The target is a signal transduction histidine kinase dimerisation/phosphoacceptor domain-containing protein from Chloroflexota.

Target sequence: MTDKLMRCATHILDSASNLLHNADDAILTPPQLKSICALHDVAERLMQECEQLQADPLPDAILRVEHRLRNTLTSLRGYSKFLASERMGPLSREQHLDLLRIEDGITDFIIALDKEMVKAAPGATAVA

Starting nanobody, numbered sequentially along the chain: EVQLLESGGGLVQPGGSLRLSCAASGRTFNIAVMAWFRQAPGKERELVSEIFSNGRTRYADSVKGRFTISRDNSKNTLYLQMNSLKPEDTAVYYCNAERIGLGGDADYWGQGTLVTVSS

Every structure here is a computed model of target and binder, and every outcome is predicted rather than measured.

The first variant makes two swaps in the binder, R58K in CDR2 and G101Y in CDR3. R58 hydrogen-bonds to the backbone of target L91, while G101 only grazes target H11 and D104. The modelled interface deteriorates, so the starting design remains the baseline. No reliable pose emerges, and although tyrosine may be awkward in place of a flexible glycine, the two effects cannot be separated.

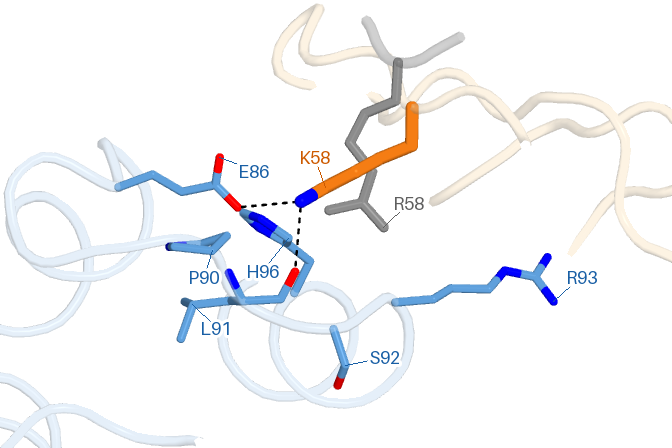
R58K near target E86 and L91, with the old side chain in gray, the new one in orange and target residues in blue. These views use one predicted model apiece and draw its polar contacts as dashes; the text goes by what most predictions agree on, which may be fewer bonds.

Next come V33T in CDR1 and F52L in CDR2. V33 rests against target R93 and L97, and the F52 ring lies across target R93, H96 and L100. With this pair the modelled interface deteriorates, and the binder's placement becomes uncertain. Both swaps reduce nonpolar surface, which could loosen the packing against this target helix.

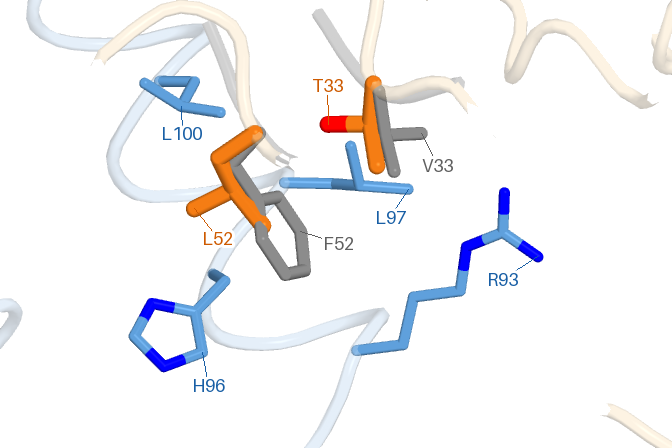
F52L and V33T, laid onto the earlier design's pose, beside target R93, H96, L97 and L100.

A32E and L102Y replace a CDR1 alanine that touches target L100 and a CDR3 leucine that leans on target H11. The modelled interface deteriorates here too, leaving no trustworthy contacts to inspect. A charge beside the target leucine could be unfavorable, as could a bulkier ring at H11.

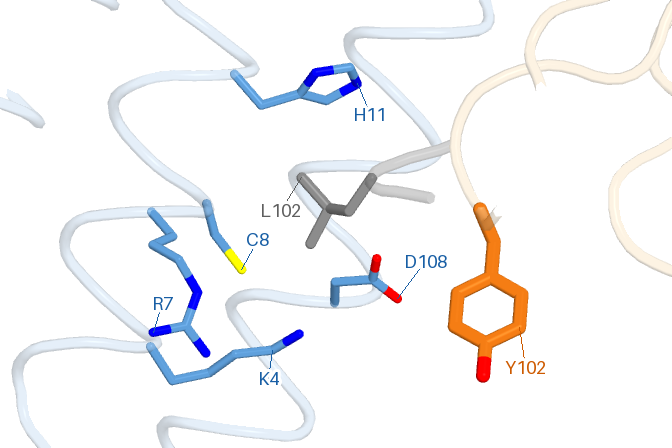
L102Y, superimposed on the earlier design's pose, with target R7, C8, H11 and D108.

Another variant combines R56V in CDR2 with E98H in CDR3. R56 hydrogen-bonds to the backbone of target A84 and S85, contacts target H96 and forms a salt bridge with target E86. E98 pairs with target R101 but also sits near the like charge of target E94. The modelled interface improves greatly, and this becomes the baseline.

V56 now touches just target H96, and H98 settles against target L97. The old residues' salt bridges and hydrogen bonds are gone, as is a hydrogen bond from binder N96 to target R93. Exposed polar contacts often barely repay the cost of shedding water, so compact packing and relief of the repulsion at E94 plausibly outweigh them. Neither swap can be credited alone.

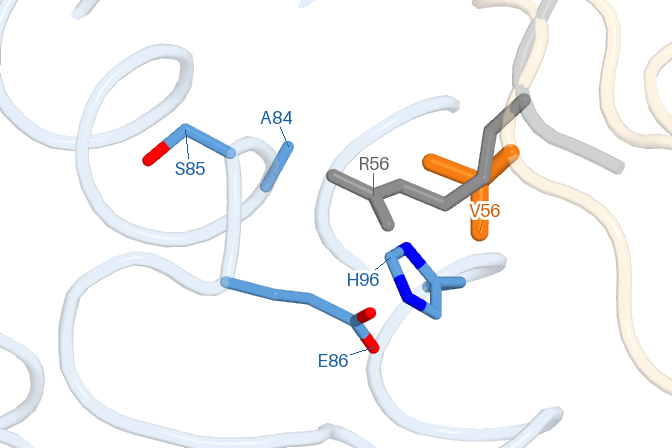
R56V beside target A84, S85, E86 and H96.

V56Y changes only the new valine, which sits against target H96. The modelled interface deteriorates, and valine stays. Tyrosine keeps the H96 contact and also reaches target E86, so the contacts do not explain the loss. Perhaps a large side chain here costs more in lost freedom and displaced water than it returns.

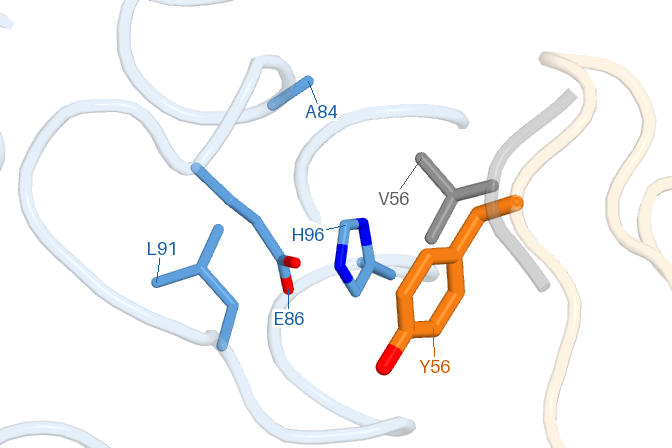
V56Y among target A84, E86, L91 and H96.

In CDR3, G101L and L102Y alter the glycine that skims target H11 and D104 and the leucine resting on H11. The result is a sharp deterioration of the modelled interface, with no dependable pose. Added bulk at adjacent positions may crowd the target or reshape the loop.

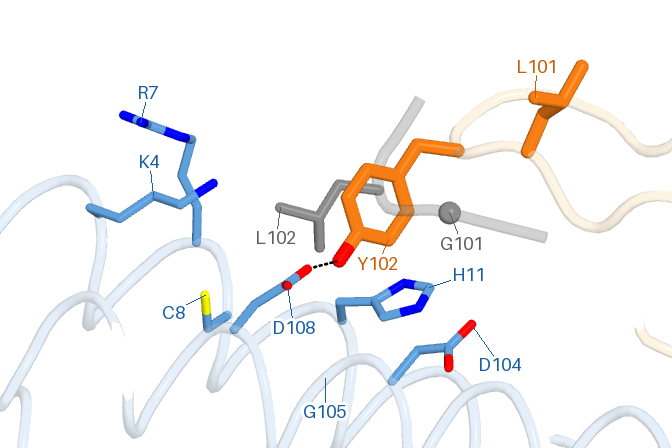
G101L and L102Y near target C8, H11, D104 and D108.

F52S is then paired with I100E. Binder F52 covers target R93, H96 and L100, while binder I100, in CDR3, lies against target L100 and R101. The modelled interface deteriorates badly, and the binder cannot be placed with confidence. Glutamate might in principle pair with R101, but stripping hydrophobic cover from around target L100 probably matters more.

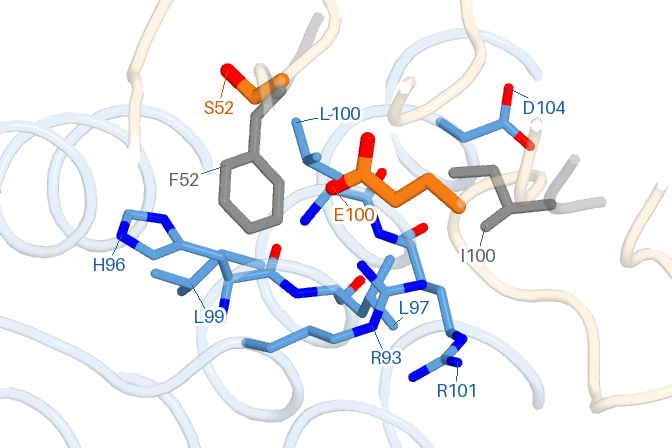
I100E and F52S, laid onto the earlier design's pose, with target R93, H96, L100 and R101.

E50M and G101S change a CDR2 glutamate, which lies along target R93 and forms a salt bridge with it, and the glycine near target H11 and D104. Again the modelled interface deteriorates. Methionine still touches R93 but cannot pair with its charge, and serine merely brushes H11. Binder V33 also loses its contact with target L97, and binder F52 and N54 lose theirs with target L100. The salt bridge may help seat this whole face, though the serine could contribute to the shift.

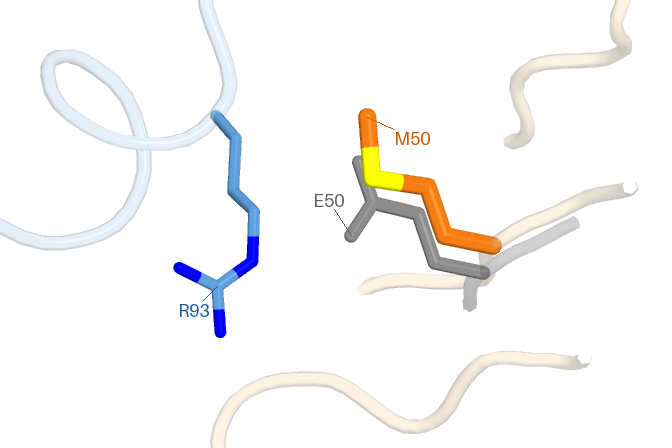
E50M next to target R93.

T57I and R58K are neighboring swaps in CDR2. T57 has no persistent contact with the target, and R58 donates a hydrogen bond to the backbone of target L91. The modelled interface improves, and both swaps join the baseline. K58 keeps the backbone bond and adds a salt bridge to target E86, while I57 makes no lasting contact and binder V33 slips off target L97.

The new charge pair is the most visible explanation, although isoleucine could act indirectly on the loop. R58K also appeared in the first variant, so that loss may have come from G101Y or from the different background, where binder R56 already engaged E86.

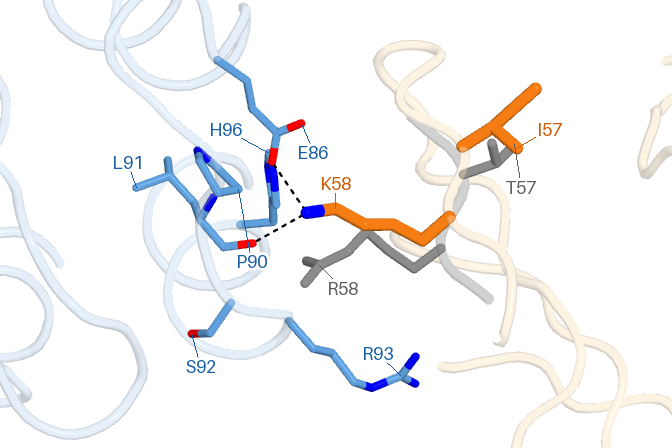
R58K and T57I with target E86, P90, L91 and R93.

F52Q and L102F replace the ring spanning target R93, H96 and L100 and the leucine on target H11. A large deterioration of the modelled interface follows, without a credible pose. Either losing the aromatic surface at binder position 52 or adding a rigid ring at 102 could be responsible.

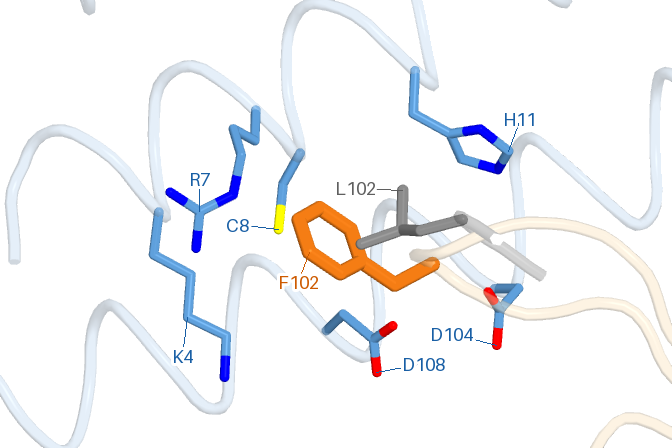
L102F near target R7, C8, H11 and D104.

A32L and E50Y enlarge the alanine beside target L100 and the glutamate paired with target R93. The modelled interface deteriorates steeply, and the new contacts cannot be read reliably. Tyrosine cannot supply the salt bridge, and either larger side chain may hold the binder away from the helix.

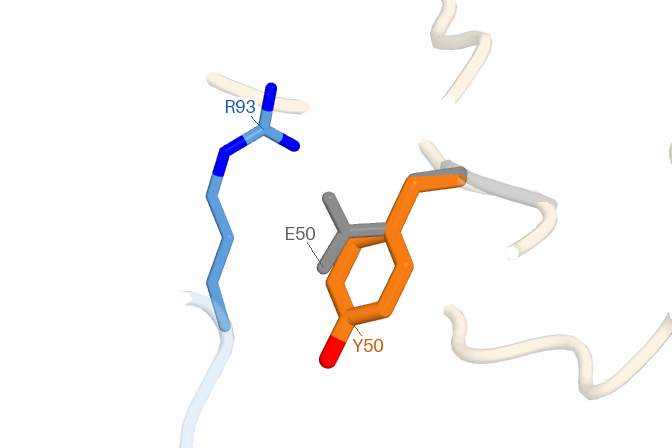
E50Y, overlaid on the earlier design's pose, beside target R93.

N96F acts alone on a CDR3 asparagine that by now only grazes target R93. The modelled interface deteriorates. Phenylalanine finds no stable partner on the target, so the contacts say little, and the cost may lie in how the ring fits within the binder.

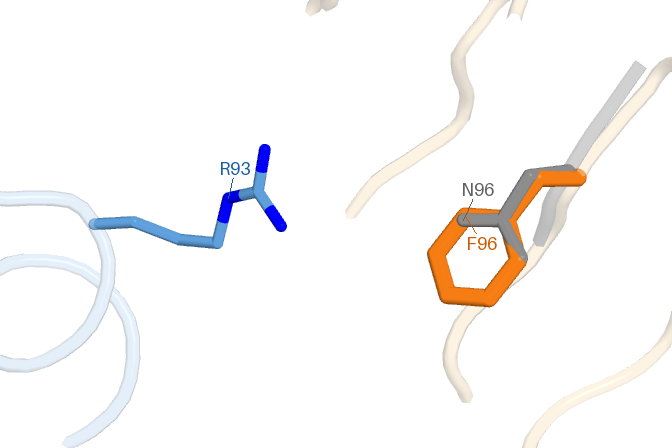
Binder swap N96F with target R93.

S53G removes a CDR2 side chain at the fringe of target L100. This too makes the modelled interface deteriorate. Glycine keeps the same marginal contact, which suggests an indirect cause, such as a floppier loop next to binder F52.

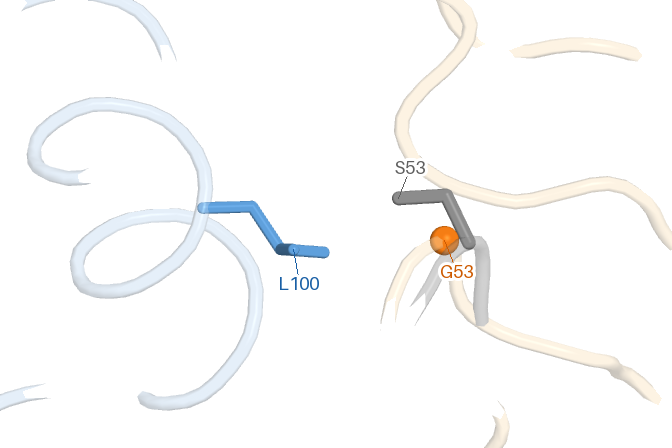
S53G beside target L100.

E50Q and S53T are conservative swaps of the glutamate that pairs with target R93 and the serine that brushes target L100. The modelled interface deteriorates severely, and no convincing pose remains. Glutamine has nearly the shape of glutamate without the charge, so the salt bridge is again implicated. Still, every swap of E50 has come with a companion, and threonine's branch may also disturb the loop.

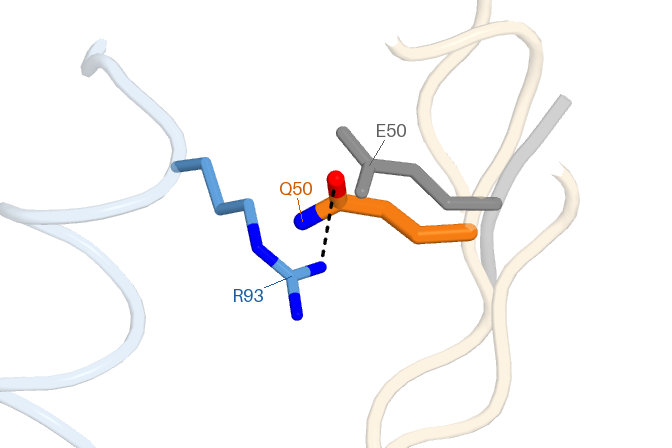
E50Q next to target R93.

A32S and I100L change two binder residues that meet target L100, with the isoleucine also touching target R101. The modelled interface deteriorates. S32 only skims target L97 and L100, whereas the new leucine keeps the isoleucine's partners. Weaker packing from the polar serine is a reasonable guess, but leucine's different branching may matter too.

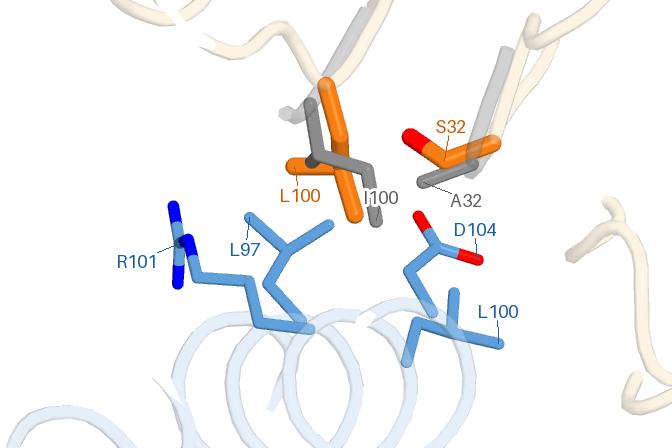
Binder swaps I100L and A32S with target L97, L100, R101 and D104.

F52Q now appears by itself, replacing the ring that lies over target R93, H96 and L100. The modelled interface deteriorates heavily, and the binder has no well-defined placement. This swap is therefore enough for a large loss without L102F. Since the leucine and serine variants also fared poorly, a broad aromatic face seems to be what this patch favors.

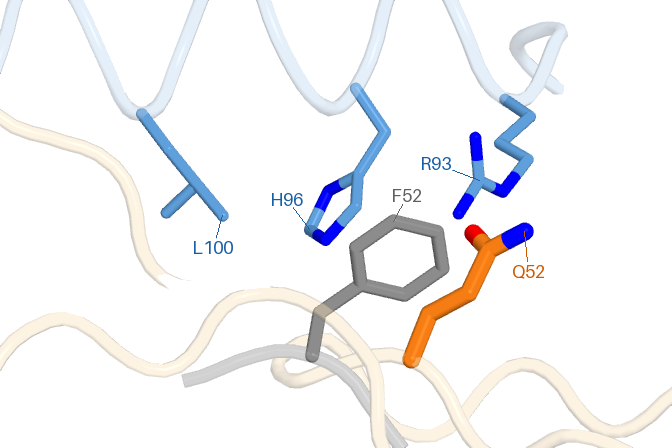
F52Q among target R93, H96 and L100.

N54D puts a charge on a CDR2 residue that rests against target L100. The modelled interface improves, and the swap is carried into the baseline. D54 retains the L100 contact and gains a hydrogen bond to target H96. Aspartate is about the size of asparagine and a stronger acceptor, so it probably engages the histidine without upsetting the nearby packing.

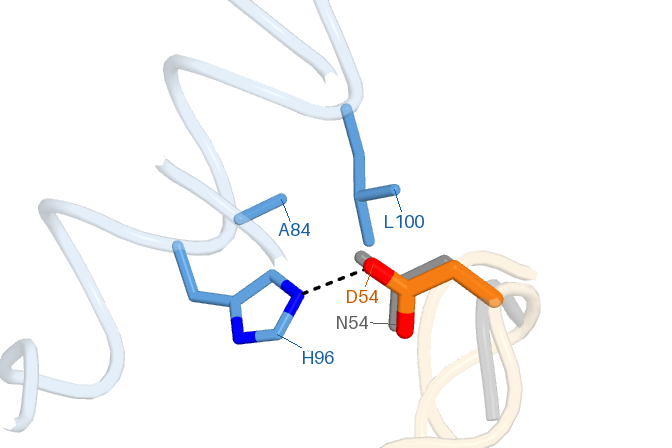
N54D with target A84, H96 and L100.

V33W replaces the CDR1 valine that sits against target R93. The modelled interface deteriorates by a wide margin. Tryptophan touches both R93 and target L97, so a lack of contact is not the explanation. More likely the indole is too large for this spot and strains the fit around it.

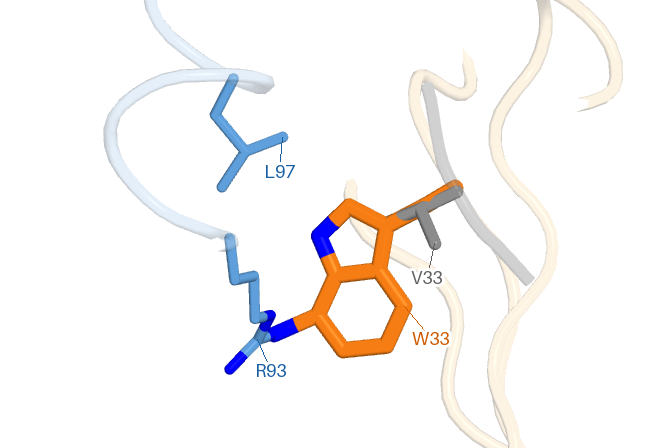
V33W beside target R93 and L97.

The best design overall carries N54D, R56V, T57I, R58K and E98H. Its interface is modelled with confidence, and its predicted binding is far better than that of the starting nanobody.

Final sequence: EVQLLESGGGLVQPGGSLRLSCAASGRTFNIAVMAWFRQAPGKERELVSEIFSDGVIKYADSVKGRFTISRDNSKNTLYLQMNSLKPEDTAVYYCNAHRIGLGGDADYWGQGTLVTVSS

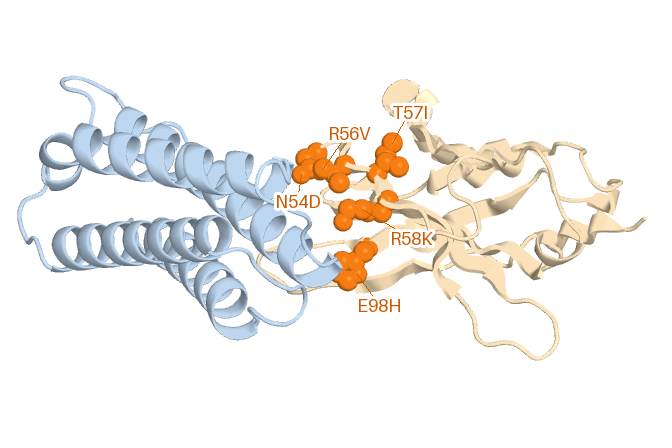
The whole final complex, with the target in pale blue, the binder in pale orange and the side chains that differ from the start as orange spheres.

The predictions favor a binder that fits closely over the target helix bearing R93, H96, L97, L100 and R101. The best-supported requirement is the aromatic ring of binder F52. Around it, the models prefer small nonpolar residues at binder positions 32 and 33, a compact valine at 56 against target H96, and isoleucine at 100 against target L100 and R101. Binder H98 covers target L97, and binder L102 reaches across to target H11.

The favored polar residues each have a specific partner: binder E50 with target R93, binder D54 with target H96, and binder K58 with target E86 and the L91 backbone. Binder D105 also pairs with target R101, though it is never varied. Several of these preferences rest on paired swaps and are correspondingly less certain.

On the binder, the predictions argue against removing the ring at 52 or the charge at 50, placing large aromatics at 33, 56 or 96, and putting glycine at 53. More tentatively, they discourage extra bulk at 101 and 102 and an acidic side chain near target E94. In these models, side chains that match the available space and charge do better than those that simply touch more of the target.